Q: The target is the eukaryotic small ribosomal subunit protein cS23: MQKFVWKVVCLENKIAICLDQQLADKTSPVTEYFFWPQSDAWDELNKLLESKPWITLSNRIFVLNILTDLINYWDEKKSFDQSDWPLLKEKFPDVVFIYIK

The starting nanobody, numbered sequentially along its chain, is: QVQLQESGGGLVQAGGSLRLSCAASGITISKARVAWYRQTPGKQRERIAIISKSGNTDYVDSVKGRFTISRDDAKNTMYLQMNSLIPEDTAVYYCNLLGYYGGIAASFWGRGTQVTVSS

Predicted structure:
Amino acid sequence: MQKFVWKVVCLENKIAICLDQQLADKTSPVTEYFFWPQSDAWDELNKLLESKPWITLSNRIFVLNILTDLINYWDEKKSFDQSDWPLLKEKFPDVVFIYIK
Amino acid sequence: QVQLQESGGGLVQAGGSLRLSCAASGITISKARVAWYRQTPGKQRERIAIISKSGNTDYVDSVKGRFTISRDDAKNTMYLQMNSLIPEDTAVYYCNLLGYYGGIAASFWGRGTQVTVSS
């Protein structure tokens, strides 16, 4: 019923992360963008999602576990280059990656 | 119950060194991201050093070359070696762990340890 998608903008030395909700054939923003690692996006997104009573506990756990795996992987790599695309898609099939030059 | 306990803080003269320790209980650090933060009164906490679960490190510019983060997974403890200390390093230092507890992602904080650098 609830369907959420992480959007990640891949930038130089950082990523910008927001959560969208998929409603039928359209998406709408649930959160604004938060930066990693310059700000603590995990903590900010966790607090924001907890404040939204219409998001079920199981969906909140699911999306935060994905977010945690994502930022841990970013911390290992320090960049998400175009060459990473096949592995990123395999590891994070529920995440939309956006590359900006 | 997860607890992080910092130790090793104190008063030191400028140019001196301190080694901070953060012991974890109730959770293992081997699969977690661990970091050191610091906070001065009236300011937001600043992340100054991070070590990934694979051992990759990163530092803010103000501490690069002077501070070294490390982890000992066998002792379930992380460290911050602080060299060439300056008065601007005076702050409360916190350790932070981002990992999984019972399959659920969670962030844990220590209570903090004061570091005071005198001129």

A: All structures and outcomes here come from a structure prediction model, and none has been tested experimentally.

Q: The first design is R33Y, in CDR1. The binder's Arg33 rests against the target's Trp36 and forms a salt bridge with Asp75. What happens?

A: The modelled interface deteriorates. The nanobody binds in a different pose, with its Tyr33 hydrogen bonding to the target's Asn46, Glu50 and Arg60 and lying against Asn46, Leu57, Ile61 and Leu64. Losing the positive charge may release the original pose. The starting sequence remains the reference, the best design so far.

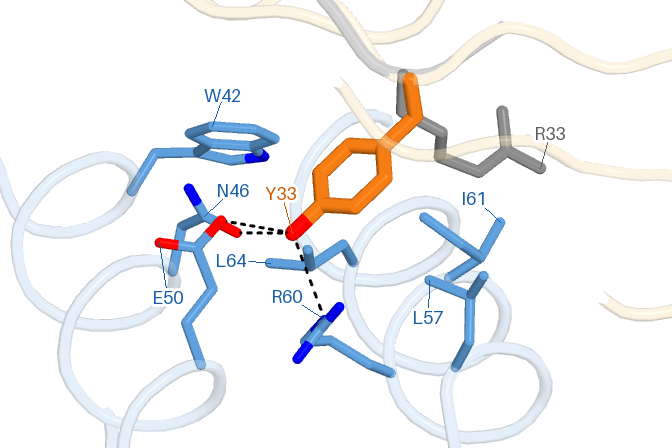
R33Y near the target's Asn46, Glu50 and Arg60, with the old binder laid onto the new pose (old side chain gray, new orange, target residues blue). These views use one predicted model apiece and draw its polar contacts as dashes; the text counts only contacts that most of the models share.

Q: What about L98F? In CDR3, Leu98 nestles against the target's Trp42, Thr68 and Ile71.

A: This is expected to reduce affinity sharply. No reliable binding arrangement emerges, perhaps because a rigid ring cannot fit where leucine does.

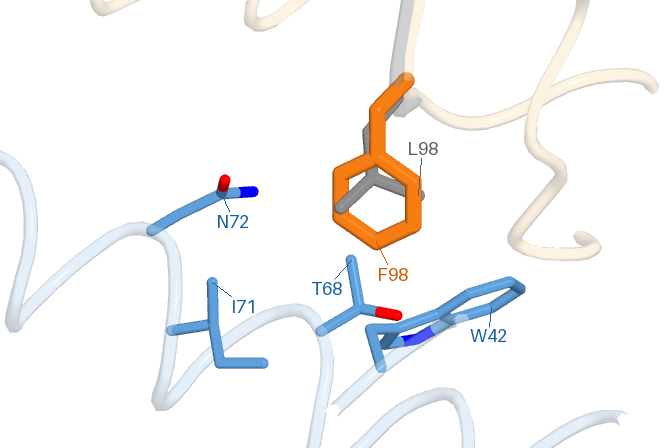
L98F with the target's Trp42, Thr68 and Ile71.

Q: And L98F/A106G? Alongside that leucine, it replaces CDR3's Ala106, which only grazes the target's Trp42.

A: The modelled interface again deteriorates severely, leaving the nanobody's placement uncertain. Any flexibility that glycine adds does not appear to make room for phenylalanine.

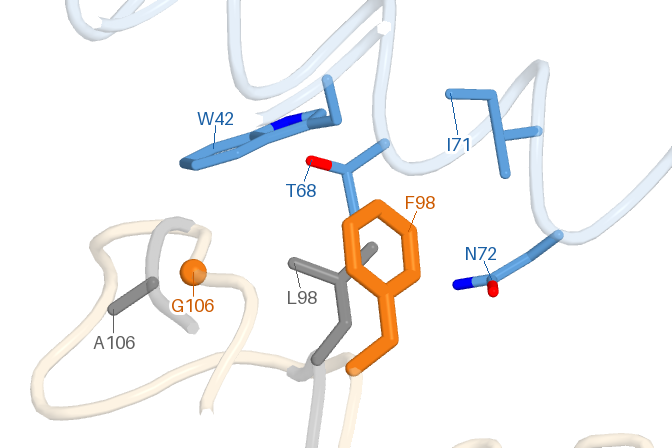
L98F/A106G with the target's Trp42, Thr68 and Ile71.

Q: How does R33F fare, replacing the arginine that meets the target's Trp36 and Asp75?

A: A large reduction in affinity is expected, and no dependable pose is found. Like tyrosine, phenylalanine cannot form a salt bridge, which suggests that nonpolar contact is not enough here.

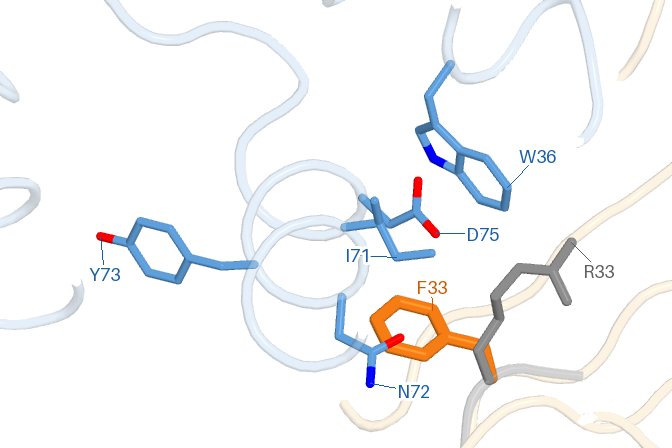
R33F laid onto the earlier design's pose, near the target's Trp36 and Asp75.

Q: In CDR2, Asp58 just brushes the target's Lys78. What does D58L do?

A: The modelled interface improves. The binder's Leu58 settles against the target's Pro37, whose nonpolar ring probably suits leucine better than a charged carboxylate. This design becomes the reference.

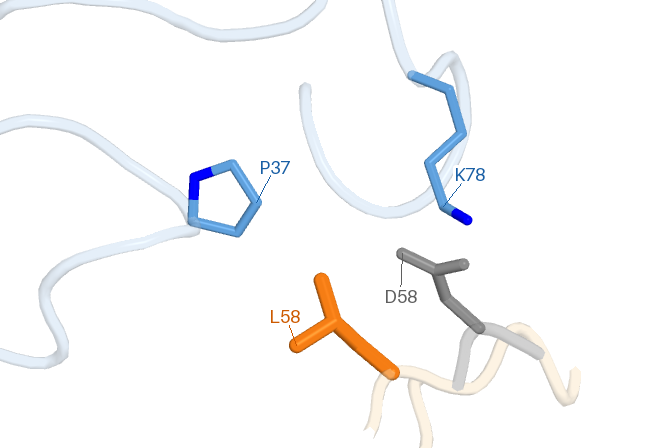
D58L with the target's Pro37 and Lys78.

Q: Next is A32S, in CDR1, where Ala32 makes no consistent contact with the target.

A: Predicted affinity is essentially unchanged. Serine has no lasting contact either, so its hydroxyl seems to have nothing on the target to work with. The reference keeps alanine.

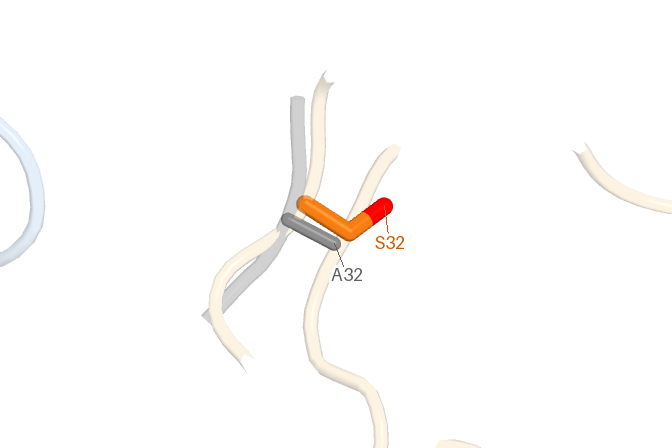
A32S, with no target residue close enough to be drawn.

Q: Ser52 in CDR2 hydrogen bonds to the target's Glu76. What follows from S52T?

A: The change is expected to reduce affinity. Threonine keeps that bond and presses against the target's Asp75 and Glu76, but the binder's Tyr100 loses its bond to the backbone of the target's Asp69. The added methyl group may nudge the nanobody out of position.

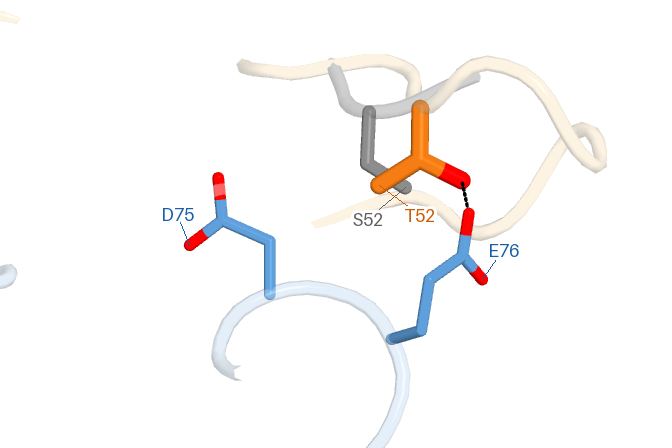
S52T with the target's Asp75 and Glu76.

Q: What about I104L? This CDR3 isoleucine lies against the target's Ile61.

A: The modelled interface deteriorates greatly. Leucine still meets Ile61, and the binder's Leu58 even gains contact with the target's Lys78, so the contacts do not explain the drop. Isoleucine's branching close to the backbone might help shape the loop.

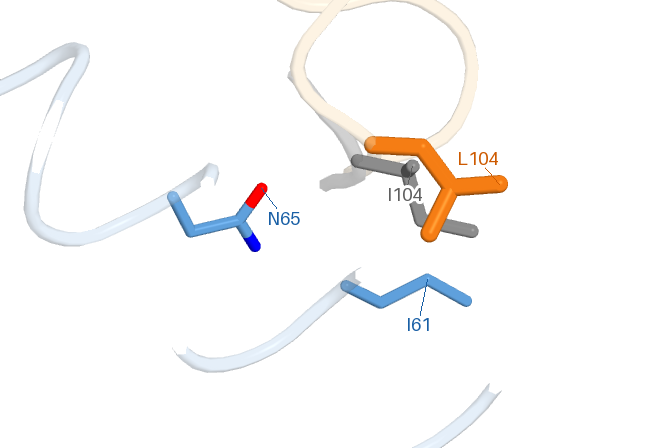
I104L with the target's Ile61 and Asn65.

Q: Y100W/A105P alters CDR3. Tyr100 hydrogen bonds to the target's Asp69 and to the backbone of Asn65 and Asp69, while Ala105 bonds to Asn65 through its own backbone. Both rest on Asn65 and Thr68.

A: Together they are expected to reduce affinity substantially. Trp100 bonds to the target's Asn65 and touches Thr68 and Asp69, but no longer bonds to Asp69. Pro105 touches the target's Leu64 and Asn65 without the backbone bond. The binder's Gly103 also loses its bond to Asn65, and its Trp109 leaves the target's Asp43. Tryptophan lacks tyrosine's hydroxyl and proline lacks a backbone NH, so either could disrupt this network.

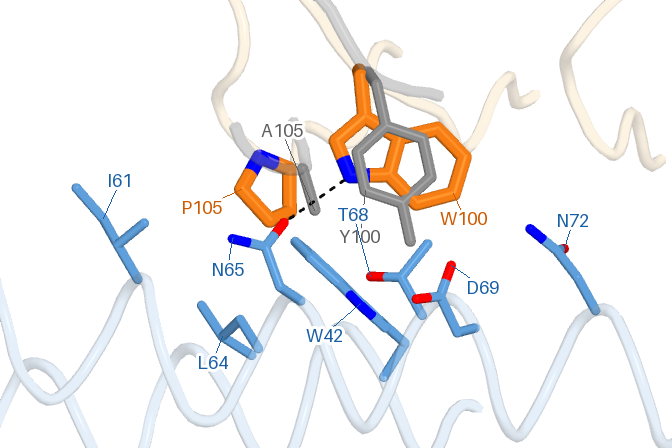
Y100W/A105P with the target's Leu64, Asn65, Thr68 and Asp69.

Q: And L98F/Y100R? In the reference, Leu98 touches the target's Trp42 and Thr68, and Tyr100 engages Asn65, Thr68 and Asp69.

A: The modelled interface deteriorates drastically, and no trustworthy pose remains. L98F alone had that effect on the starting sequence, so this says little about arginine.

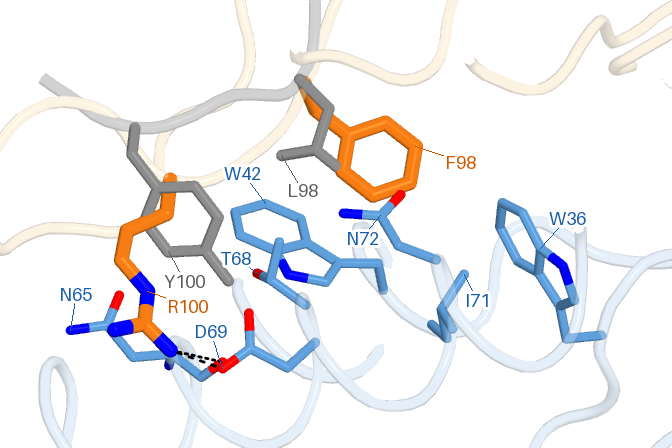
L98F/Y100R with the target's Trp42, Asn65, Thr68 and Asp69.

Q: Ser107, in CDR3, sits against the target's Trp42 and hydrogen bonds to Asp43. How does S107N compare?

A: It is expected to reduce affinity. Asparagine keeps both interactions, but the binder's Leu58 trades the target's Pro37 for Lys78, and its Trp109 loses touch with Asp43. The larger side chain may tilt the nanobody.

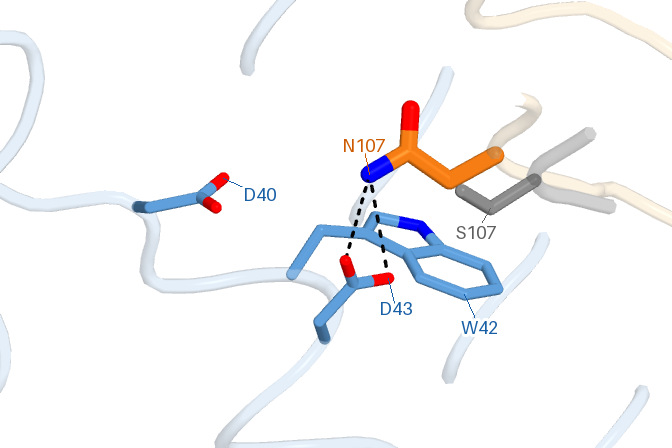
S107N with the target's Asp40, Trp42 and Asp43.

Q: What does R33K/K53I do? In the reference, Arg33 lies against the target's Trp36, and CDR2's Lys53 scarcely reaches Glu76.

A: The pair is expected to enhance affinity. Lys33 rests on the target's Trp36 and Ile71, hydrogen bonds to Asn72 and forms a salt bridge with Asp75, while Ile53 only skims Asn72. The binder's Ile50 gains contact with Trp36, although its Leu98 loses the target's Thr68, and its Ser107 and Trp109 lose their links to Asp43.

Lysine's slim chain and charged tip plausibly suit this partly nonpolar, partly acidic spot, but neither change is tested alone. Both join Leu58 in the new reference.

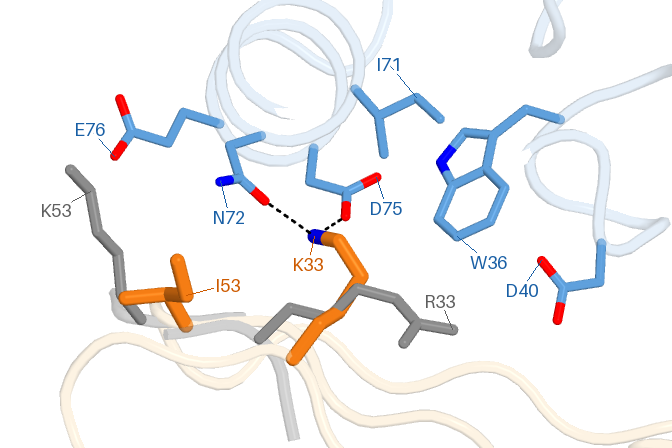
R33K/K53I with the target's Trp36, Ile71, Asn72, Asp75 and Glu76.

Q: I50Y/I53R is in CDR2, where Ile50 now touches the target's Trp36 and Ile53 is at the edge of Asn72.

A: The modelled interface stays about level. Tyr50 keeps the contact with Trp36 and adds a hydrogen bond to the target's Asp75, and Arg53 leans on Asn72. The cost of shedding water from these polar groups may offset the new contacts. The reference stands.

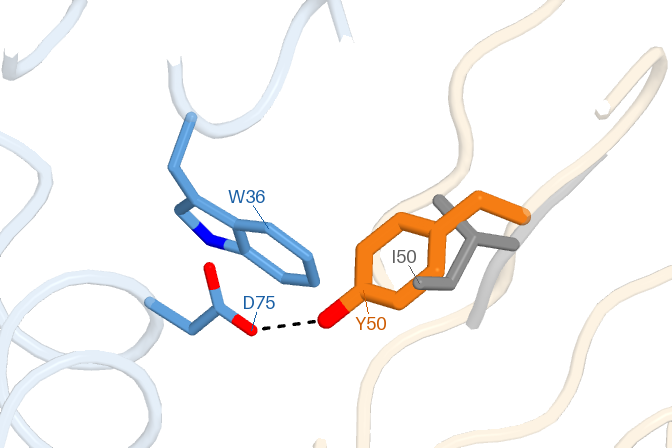
I50Y with the target's Trp36 and Asp75.

Q: What about A105L? The binder's Ala105 fits against the target's Asn65 and Thr68, with a backbone bond to Asn65.

A: Expect a steep reduction in affinity, with no convincing pose. Alanine probably lies too close to the target's helix to leave room for leucine.

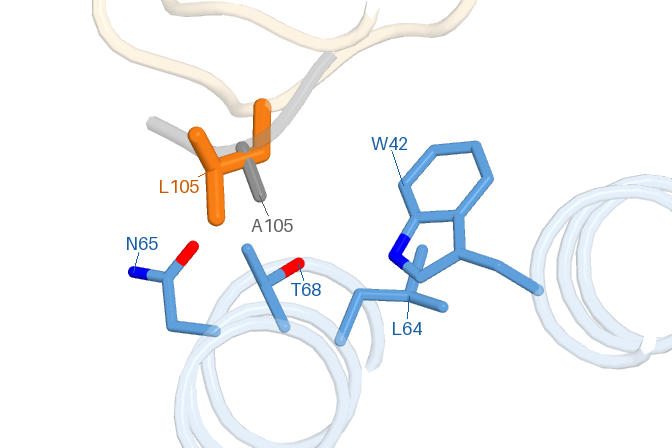
A105L with the target's Leu64, Asn65 and Thr68.

Q: And I53V, at the CDR2 isoleucine that hardly meets the target's Asn72?

A: It makes little difference to predicted affinity. Valine's contact with Asn72 is just as faint, consistent with a tolerant position at the rim. The reference keeps isoleucine.

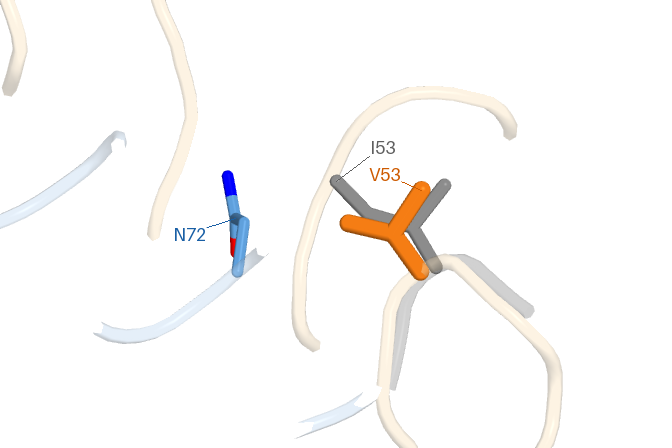
I53V with the target's Asn72.

Q: How does K33D/Y100H fare? Lys33 engages the target's Trp36, Ile71, Asn72 and Asp75, while Tyr100 rests on Asn65 and Thr68 and hydrogen bonds to Asp69.

A: The modelled interface deteriorates badly, and the nanobody cannot be placed with confidence. Aspartate would bring a negative charge toward Asp75, and histidine may be too short to reach Asp69. Either or both could be responsible.

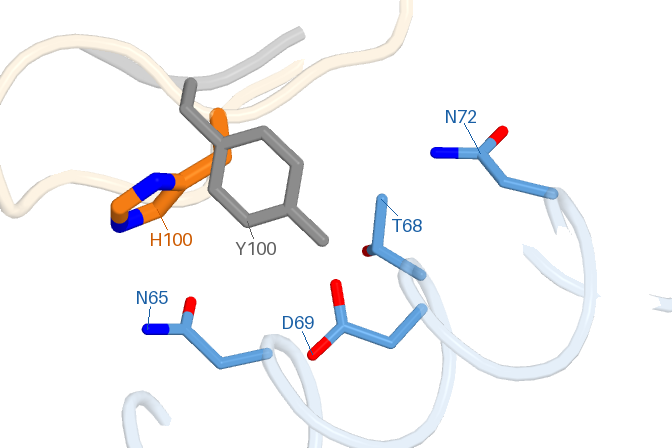
Y100H laid onto the earlier design's pose, near the target's Asn65, Thr68 and Asp69.

Q: Which design is best overall?

A: The one carrying R33K/K53I/D58L. Its interface is confidently predicted, and it is expected to enhance affinity greatly over the start. Its sequence is: QVQLQESGGGLVQAGGSLRLSCAASGITISKAKVAWYRQTPGKQRERIAIISISGNTLYVDSVKGRFTISRDDAKNTMYLQMNSLIPEDTAVYYCNLLGYYGGIAASFWGRGTQVTVSS

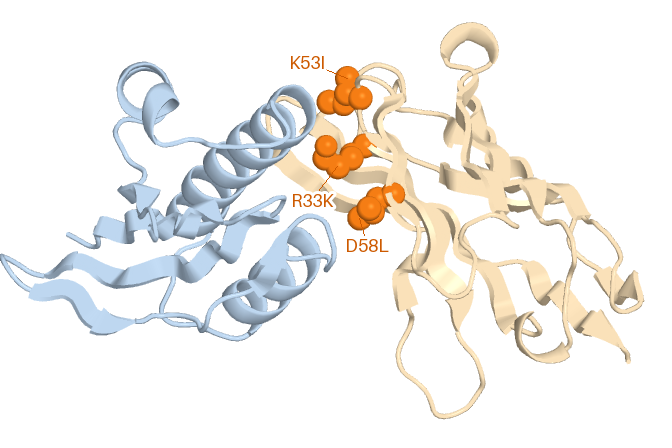
The final complex, with the target pale blue, the binder pale orange and the side chains that differ from the start as orange spheres.

Q: What does this target want from a binder?

A: The predictions favor a flexible, positively charged side chain at binder position 33, lying across the target's Trp36 and reaching Asp75. They also favor leucine at 58 against the target's Pro37. Around these, the binder's Ile50 meets Trp36, Ser52 and Asn56 meet Asp75, and framework residues Tyr37 and Arg47 reach the target's loop at Asp40 and Pro37.

In CDR3, they favor the original close fit: Leu98 and a small Ser107 against the target's Trp42, Tyr100 bonding to Asp69, Ile104 against Ile61, and Gly103 and Ala105 offering their backbones to Asn65.

They argue against aromatic residues at binder positions 33 and 98, extra bulk at 52, 105 and 107, and even leucine at 104. Aspartate at 33, proline at 105 and replacements for Tyr100 also look unfavorable, though they appear only in combinations. Binder positions 32 and 53 seem to offer the most freedom, and tyrosine may be tolerated at 50.